# An antibody Fv against a bacterial PTS EIIB type-2 domain

An isoleucine on a β-strand marked this site on the target, a bacterial PTS EIIB type-2 domain-containing protein. In the starting antibody Fv, a phenylalanine and an arginine from CDR-H2 both rested against it. CDR-H3 met the same strand and a neighbouring helix, while CDR-L1 covered a patch of aliphatic and charged residues.

Target sequence: MTFLVSCANGAGTSLMMKLTLEKVIKRNNIQCSKVHHCSLSEGKGQAKMFDVTLCPLAFIKEFNQAIEAGKIVIGLKNPISDKEMEERLKENGII

Starting design: VH: EVQLVESGGGLVQPGGSLRLSCAASGFTISDHEMNWVRQAPGKGLEWVGQIRNKFRSSTTHYAESVKGRFTISRDDSKNSLYLQMNSLKTEDTAVYYCARGLYYSVIKFYWGQGTTVTVSS VL: DIVMTQTPLSLSVTPGQPASISCKSSQSLVNYYGVNALNWVLQKPGQSPQRLIYEASKRDSGVPDRFSGSGSGTDFTLKISRVEAEDVGVYYCMQSKKLITFGQGTKLEIK

Here is the predicted structure of the unmutated complex.
């Protein structure tokens, strides 16, 4: 299973989201081969190449192409909340 | 062009079994949420069950009225959806539709033409 | 389970006049993403169902603008500004927040 983490800029916040997600993946023994972080503009084009994309909830509509391709897109109210990440992953059947 | 074609309907006695098929074209069926919906003669639409896409572990869910008797499966190599119906009752008499379901509001909702199941002694 | 209740169950309308159908859900249809997961579906005589409205108020592609949806939370309305002969059929509200549940249907006829 591959993960994309996408935020408005590709720097600090997207890296923090990636580190948080990696902690959640390890804690829940999720089989993961890749976690990539990037900016929103890069993520809009790349999300189709990943199984699961996480982004801030406010930007979820930017990933409609990936959603139409059947990919999982998860919007987060607090992008660095491991608790929220776990809840959304459980809702989507990943955990 | 997206198409869904149901088949396998027919006449069956109460307590019998029947397997419905839904052939999909124009999209990869395992990428989508797929549903079975039925309509008894002169009645409204009733959701029967769902199989989630492969990214959601292809888990299945059923209406209480069919739980334990009906099984949804998918054959990705044939791009087809199935409904195995066991212990059929007269109230299962209906037109059965397969439908590509909703994942968020962005996925277009498509219906097949339906296949008729009649459960009668 | 989310219960969907439609009123009226039958509606007879003079061509060119408006029509209005109400749908109430047993719990809020606002999902995690802030979207009302309420759909309107039309089944014309002898045809498979077709979606008219999604997200409570957005028309599906090819749906005439005389159809409009409104409401949020638990109370929703479908309006047809001027009924035409081809609008005859059964209208269902359908929730898609937790699996799928249909209302009982509203049969629209021309008088």
């Amino acid at each position: 299973m591959t993960f994309l983490v996408s935020c408005a800029n590709g720097a600090g916040t997207s890296l923090m989201m990636k580190l948080t997600l990696e902690k959640v993946i390890k804690r829940n023994n999720i089989q993961c081969s890749k976690v990539h972080h990037c900016s929103l503009s890069e993520g809009k084009g790349q999300a189709k190449m990943f199984d699961v994309t996480l982004c801030p909830l406010a930007f979820i509509k930017e990933f409609n192409q990936a959603i139409e391709a059947g990919k999982i897109v998860i919007g987060l109210k607090n992008p660095i909340s491991d608790k929220e990440m776990e809840e959304r992953l459980k809702e989507n059947g990943i955990i | 062009e997206v198409q869904l074609v149901e088949s396998g309907g027919g006449l069956v006695q109460p307590g019998g079994s029947l397997r419905l098929s839904c052939a999909a074209s124009g999209f990869t069926i395992s990428d989508h949420e797929m549903n079975w919906v039925r309509q008894a003669p002169g009645k409204g639409l009733e959701w029967v069950g769902q199989i989630r896409n492969k990214f959601r572990s292809s888990t299945t869910h059923y209406a209480e009225s069919v739980k334990g008797r009906f099984t949804i499966s998918r054959d990705d190599s044939k791009n087809s959806l199935y409904l195995q119906m066991n212990s059929l009752k007269t109230e299962d008499t209906a037109v059965y539709y397969c439908a590509r379901g909703l994942y968020y509001s962005v996925i277009k909702f498509y219906w097949g033409q339906g296949t008729t199941v009649t459960v009668s002694s | 389970d989310i219960v969907m209740t439609q009123t009226p169950l039958s509606l007879s309308v003079t061509p060119g006049q408006p029509a209005s159908i109400s749908c109430k859900s047993s719990q809020s249809l606002v999902n995690y993403y802030g979207v009302n997961a309420l759909n309107w579906v039309l089944q014309k005589p002898g045809q498979s169902p077709q979606r008219l409205i999604y997200e409570a108020s957005k028309r599906d592609s090819g749906v005439p603008d005389r159809f409009s949806g409104s409401g949020s939370g638990t109370d929703f309305t479908l309006k047809i500004s001027r009924v035409e002969a081809e609008d005859v059929g059964v209208y269902y509200c359908m929730q898609s927040k937790k699996l799928i549940t249909f209302g009982q249907g509203t049969k629209l006829e021309i008088k």

All structures and effects on binding were computed, and none was measured. Binder residues carry HC (heavy chain) or LC (light chain), and unprefixed residues belong to the target. Numbering is sequential along each chain and follows no antibody scheme. Each variant was built on the incumbent, the best design up to that point, and compared with it.

## Hydrogen bonds to the target backbone

On a quick pass, HC Y103F seemed neutral for predicted binding. In CDR-H3, HC Tyr103 had hydrogen-bonded to the backbone of Val73, whereas phenylalanine, lacking the hydroxyl, made no lasting contact. The bond apparently contributed little, and the starting design remained the incumbent.

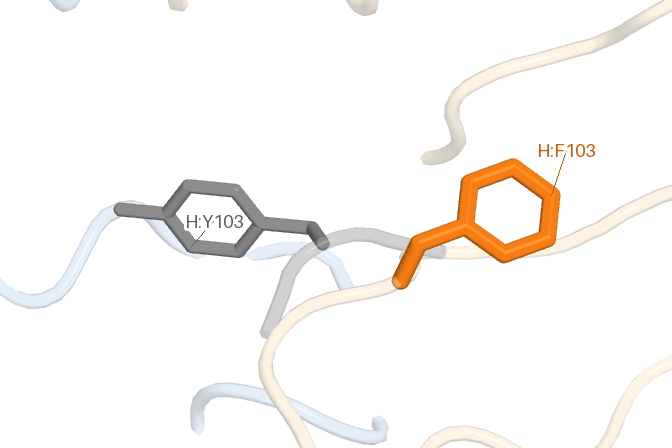
HC Y103F, with the old binder laid onto the new pose, the old side chain gray and the new one orange; target residues, blue in the close-ups, were too distant to draw here. Throughout, dashed lines are the polar contacts of just the one model drawn; some don't hold up in repeat predictions, and the text doesn't count them.

Predicted engagement of the target waned with HC R52Q plus HC R56G. In CDR-H2, HC Arg52 had bonded to the Glu91 backbone, while HC Arg56 lay against Ile72 and Asn92 and bonded to the latter. The variant could not be placed reliably on the target. Losing long hydrogen-bond donors was a plausible cause, though the cost could not be divided between them.

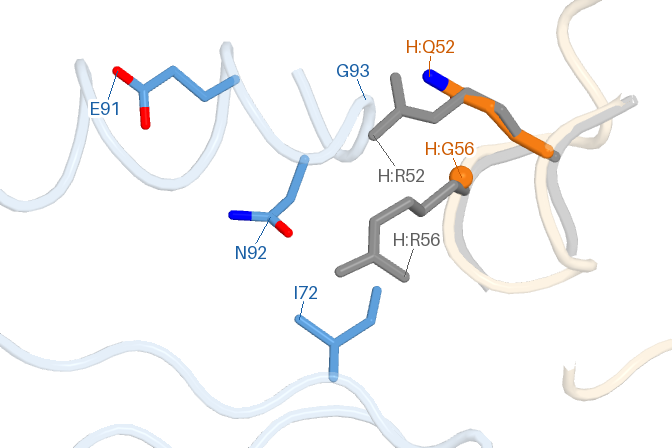
HC R52Q and HC R56G, laid onto the earlier pose, with Ile72, Glu91, Asn92 and Gly93.

The variant with HC S105D and LC Y32E showed poorer predicted binding. HC Ser105 had no stable partner, but LC Tyr32 had packed against Leu57, Gly75, Lys77 and Arg88, bonding to Glu84 and to the Gly75 and Lys77 backbones. No dependable pose emerged. Glutamate may have been a poor stand-in for the ring, although the added aspartate could also have been responsible.

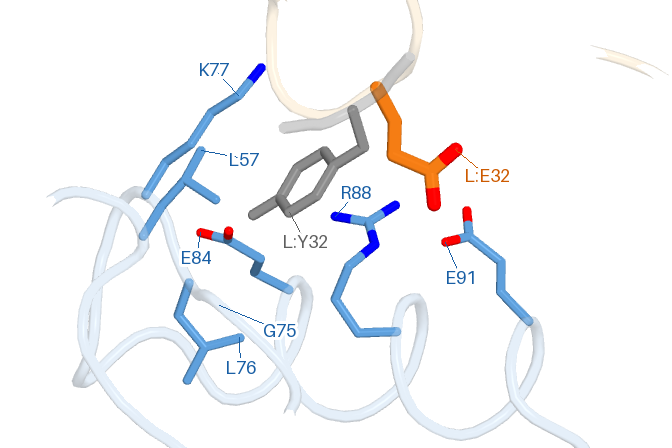
LC Y32E among target residues including Leu57, Gly75, Lys77, Glu84 and Arg88.

## CDR-H3 and the surface around Ile67

HC Y103E was a predicted winner for binding the target and became the incumbent. Like phenylalanine, glutamate gave up the bond to the Val73 backbone and found no regular partner, so the contacts did not explain the gain. Since removing only the hydroxyl had been neutral, the added charge or the loss of the ring may have mattered.

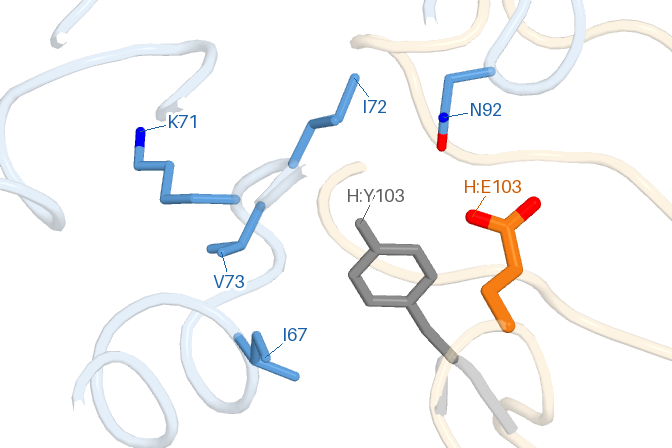
HC Y103E with Ile67, Lys71, Ile72, Val73 and Asn92.

With HC H32Y and HC I107K, predicted binding suffered. HC His32 in CDR-H1 had only grazed Glu68 and Gly70, while HC Ile107 had made a nonpolar contact with Ile67 on the helix. The variant's placement was uncertain. A charge beside Ile67 would probably be costly to bury, but the larger ring in CDR-H1 was not tested separately.

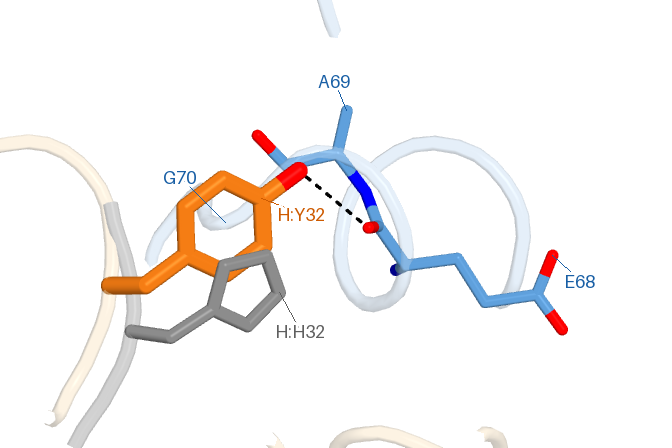
HC H32Y beside Glu68, Ala69 and Gly70.

HC V106G seemed to hurt binding in the prediction. HC Val106 had sat against Asn64 on the same helix, and the glycine variant had no well-defined pose. Glycine removes a branched side chain and frees the backbone, so it may have cost both packing and the shape of the loop.

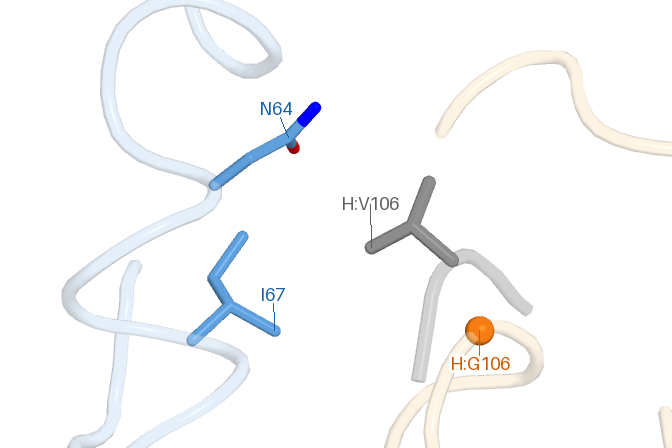
HC V106G with Asn64 and Ile67.

Modelled engagement weakened with HC N53S and HC Y104L. HC Asn53 had bonded to the Gly70 backbone, and the shorter serine held no consistent contact. HC Leu104 kept the tyrosine's contact with Ile67 but lost both its packing and its backbone bond at Val73. Either loss could have loosened the hold on the strand and the loop leading into it.

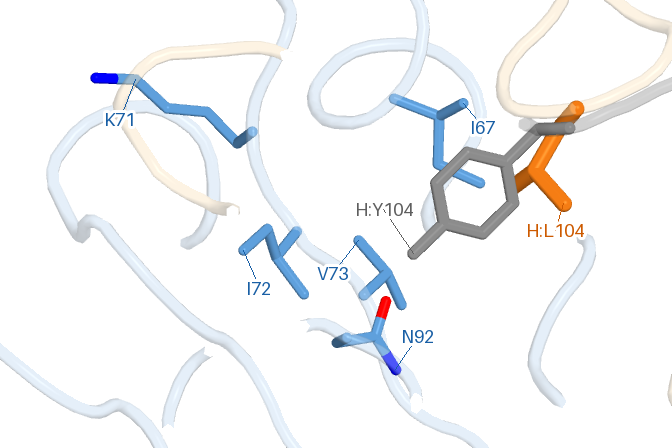
HC Y104L with Ile67, Lys71, Ile72, Val73 and Asn92.

## CDR-H2 and the stretch from Glu91 to Gly93

The HC R52S variant showed much poorer predicted binding. HC Arg52 had bonded to the Glu91 backbone and leaned on Asn92, and with serine the complex could not be modelled with confidence. Backbone carbonyls at the end of a helix are good partners for a positively charged donor, and serine was probably too short to reach them.

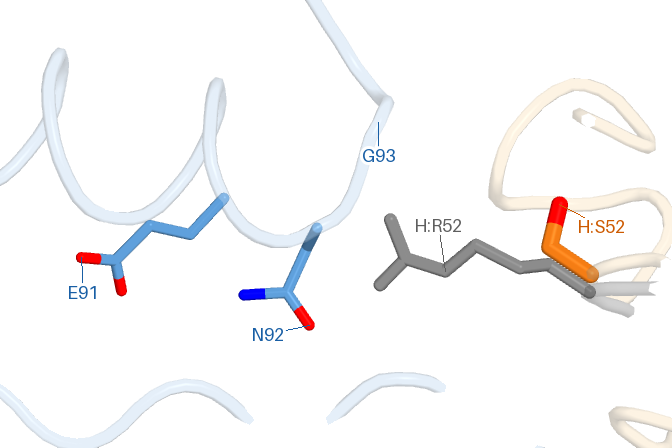
HC R52S with Glu91, Asn92 and Gly93.

HC N53L with HC S57Y was a predicted loser by a wide margin. HC Asn53 and HC Ser57 had bonded to the backbones of Gly70 and Gly93, respectively, and no trustworthy arrangement was found for their replacements. Small polar side chains suit a close approach to glycine backbone, which either the nonpolar leucine or the bulky tyrosine may have spoiled.

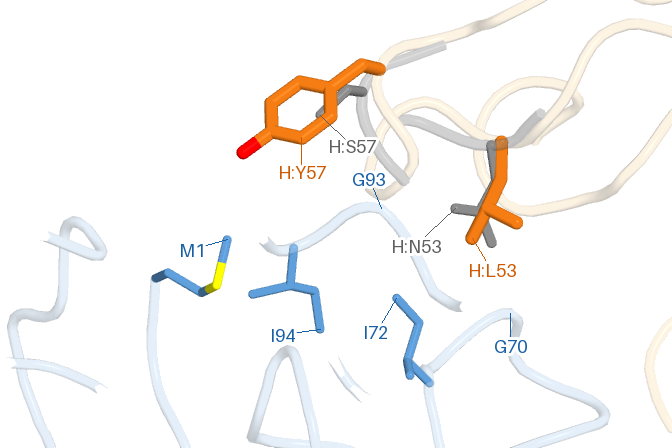
HC N53L and HC S57Y with Met1, Gly70, Ile72, Gly93 and Ile94.

As for HC R56S, computed binding suffered severely. HC Arg56 had supplied packing against Ile72 and Asn92 as well as a hydrogen bond to Asn92, and without it the pose was unresolved. This single substitution suggested that the position needed arginine's long stem, its polar tip, or both.

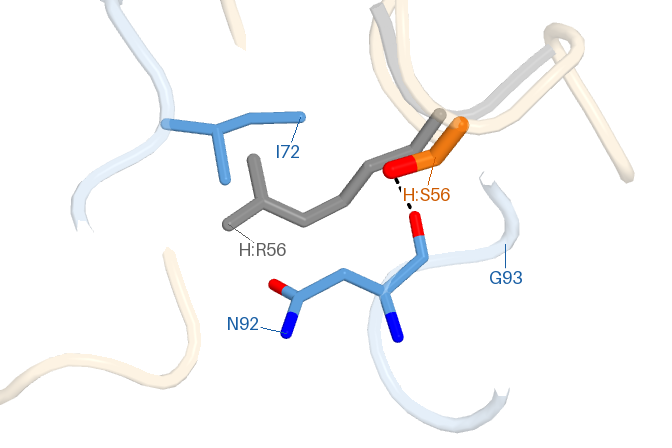
HC R56S with Ile72, Asn92 and Gly93.

## CDR-L1 at Leu57, alongside the heavy-chain loops

HC F55L together with LC Y33V seemed to help predicted binding, and both were carried forward. HC Leu55 kept the phenylalanine's contacts with Asp51, Lys71 and Ile72 but dropped Gly70. LC Val33 met Leu57 as the tyrosine had, while nearby LC Tyr32 lost its packing against Lys77 and its bond to Glu84. Smaller side chains may have fitted more easily, but the contacts did not account for the gain, and neither substitution was isolated.

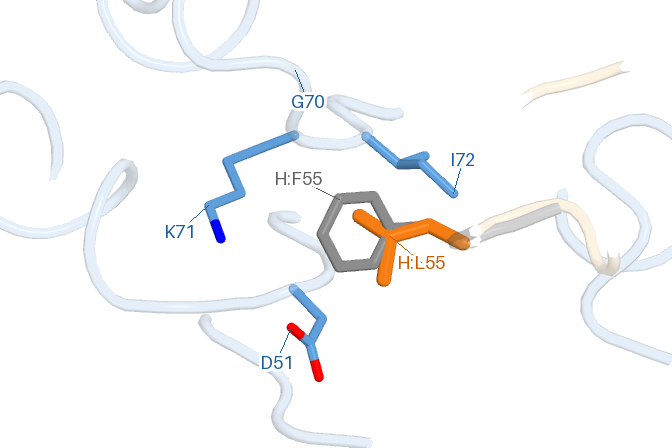
HC F55L with Asp51, Gly70, Lys71 and Ile72.

Predicted engagement persisted about unchanged with HC V106I and LC Y32F, so the incumbent stayed. HC Ile106 covered Asn64, Ile67 and Glu68 just as valine had. LC Phe32 remained against Leu57 and Arg88 but lacked the bond to the Gly75 backbone. Unless opposing effects cancelled, preserving the packing was enough at both positions.

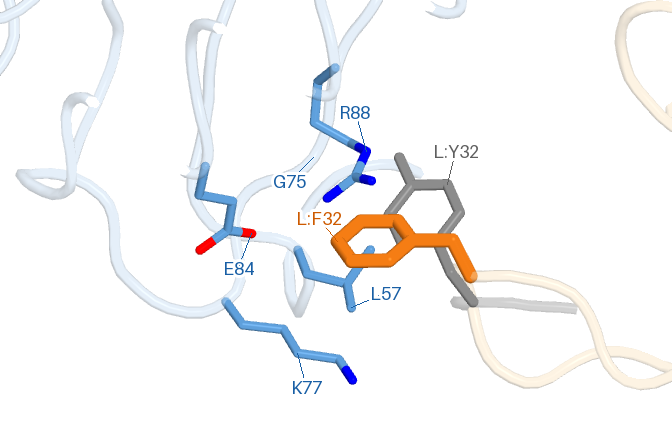
LC Y32F with Leu57, Gly75, Lys77, Glu84 and Arg88.

The variant with HC S57N and LC V33L showed better predicted binding and became the incumbent. HC Asn57 kept the serine's bond to the Gly93 backbone. LC Leu33 only brushed Leu57 and Ile60, where valine had packed against Leu57, and LC Tyr32 lost its bond to Gly75. These contacts offered no clear reason for the improvement, which could be credited only to the pair.

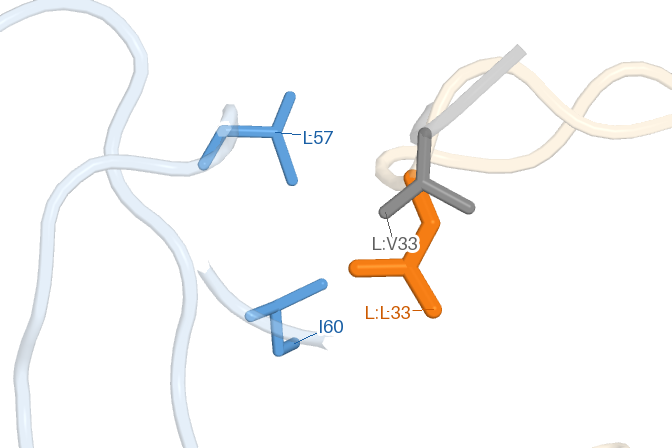
LC V33L with Leu57 and Ile60.

## The CDR-H2 tip over Lys71 and Ile72

HC L55E with HC R56G lost heavily in predicted binding. HC Leu55 had lain against Asp51, Lys71 and Ile72, and HC Arg56 against Ile72 and Asn92, but the variant had no convincing placement. Glutamate may have been repelled by Asp51, though HC R56S had shown that losing the arginine could be enough for a drop of this size.

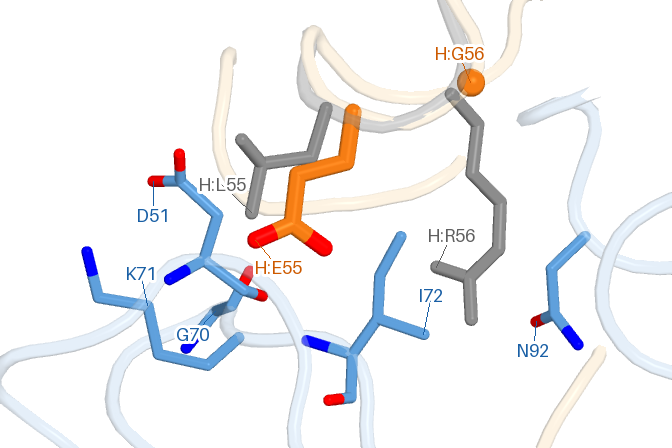
HC L55E and HC R56G, laid onto the earlier pose, with Asp51, Gly70, Lys71, Ile72 and Asn92.

In the case of HC L55I, modelled binding suffered. Isoleucine touched Asp51, Lys71 and Ile72 as leucine had, but HC Asn57 lost its bond to the Gly93 backbone. Branching closer to the main chain may have shifted the loop enough to disturb that neighbour.

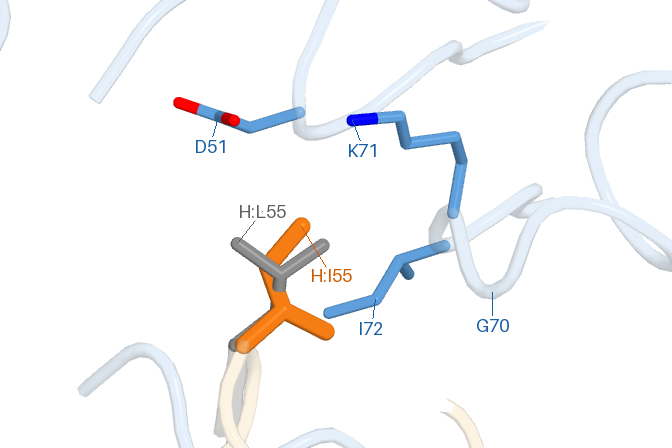
HC L55I with Asp51, Gly70, Lys71 and Ile72.

A quick look at HC L55Y suggested that it hurt predicted binding. Tyrosine kept leucine's partners, added Gly70 and hydrogen-bonded to Lys71, and HC Asn53 regained a bond to the Gly70 backbone. However, HC Asp31 lost its packing against Gly70, as did HC Val106 against Glu68. The ring may have gained local contacts at the expense of the fit of the other loops.

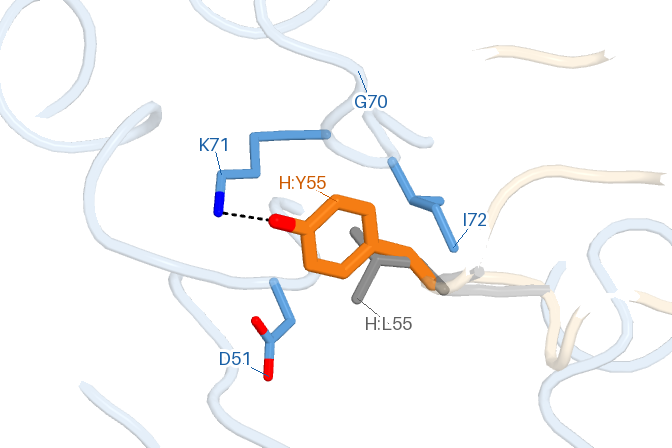
HC L55Y with Asp51, Gly70, Lys71 and Ile72.

Computed engagement waned sharply with HC L55K and HC R56K. Both original residues had packed against Ile72, with the arginine also bonding to Asn92, and the new pose was too uncertain to read. HC Lys55 may have been unwelcome beside Lys71, or HC Lys56 may have lacked arginine's hydrogen-bonding geometry despite keeping its charge.

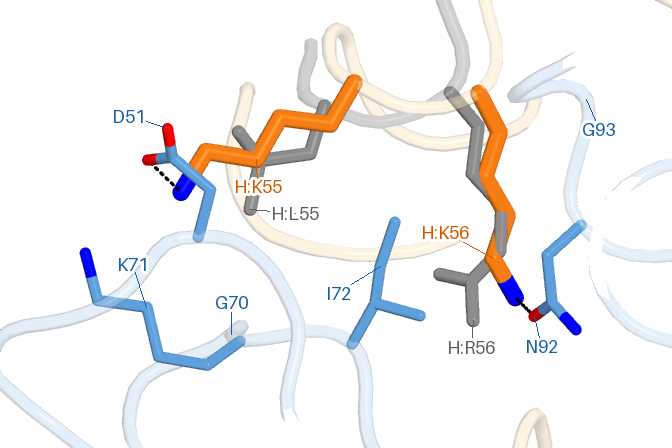
HC L55K and HC R56K with Asp51, Gly70, Lys71, Ile72, Asn92 and Gly93.

## The whole interface

The best design differed from the start by HC F55L, HC S57N, HC Y103E and LC Y33L. Its predicted binding was far better than that of the start, and its interface was modelled with moderate confidence.

Final design: VH: EVQLVESGGGLVQPGGSLRLSCAASGFTISDHEMNWVRQAPGKGLEWVGQIRNKLRNSTTHYAESVKGRFTISRDDSKNSLYLQMNSLKTEDTAVYYCARGLEYSVIKFYWGQGTTVTVSS VL: DIVMTQTPLSLSVTPGQPASISCKSSQSLVNYLGVNALNWVLQKPGQSPQRLIYEASKRDSGVPDRFSGSGSGTDFTLKISRVEAEDVGVYYCMQSKKLITFGQGTKLEIK

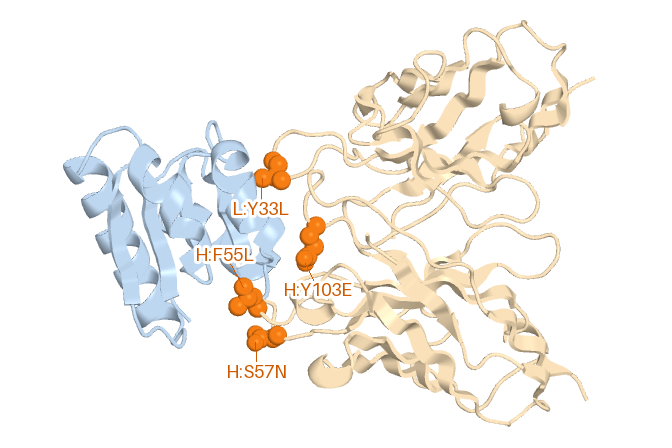
The final complex, with the target pale blue, the binder pale orange and the side chains that differ from the start as orange spheres.

Above all, the predictions favored keeping HC Arg52 and HC Arg56, which between them reached Ile72, Glu91 and Asn92. Beside them, they preferred leucine to isoleucine or tyrosine at HC 55, and every incumbent had a small polar residue at HC 57 bonded to Gly93. In CDR-H3 they favored glutamate at HC 103 and a branched nonpolar residue at HC 106. Evidence from paired substitutions also supported HC Tyr104 at the Val73 backbone, HC Ile107 against Ile67, an aromatic ring at LC 32 near Arg88 and leucine at LC 33.

The predictions argued against shortening either arginine or placing glycine at HC 106. Less certainly, because these changes came in pairs, they disfavored a bulky ring at HC 57 and charged residues at the packing positions HC 55, HC 107 and LC 32.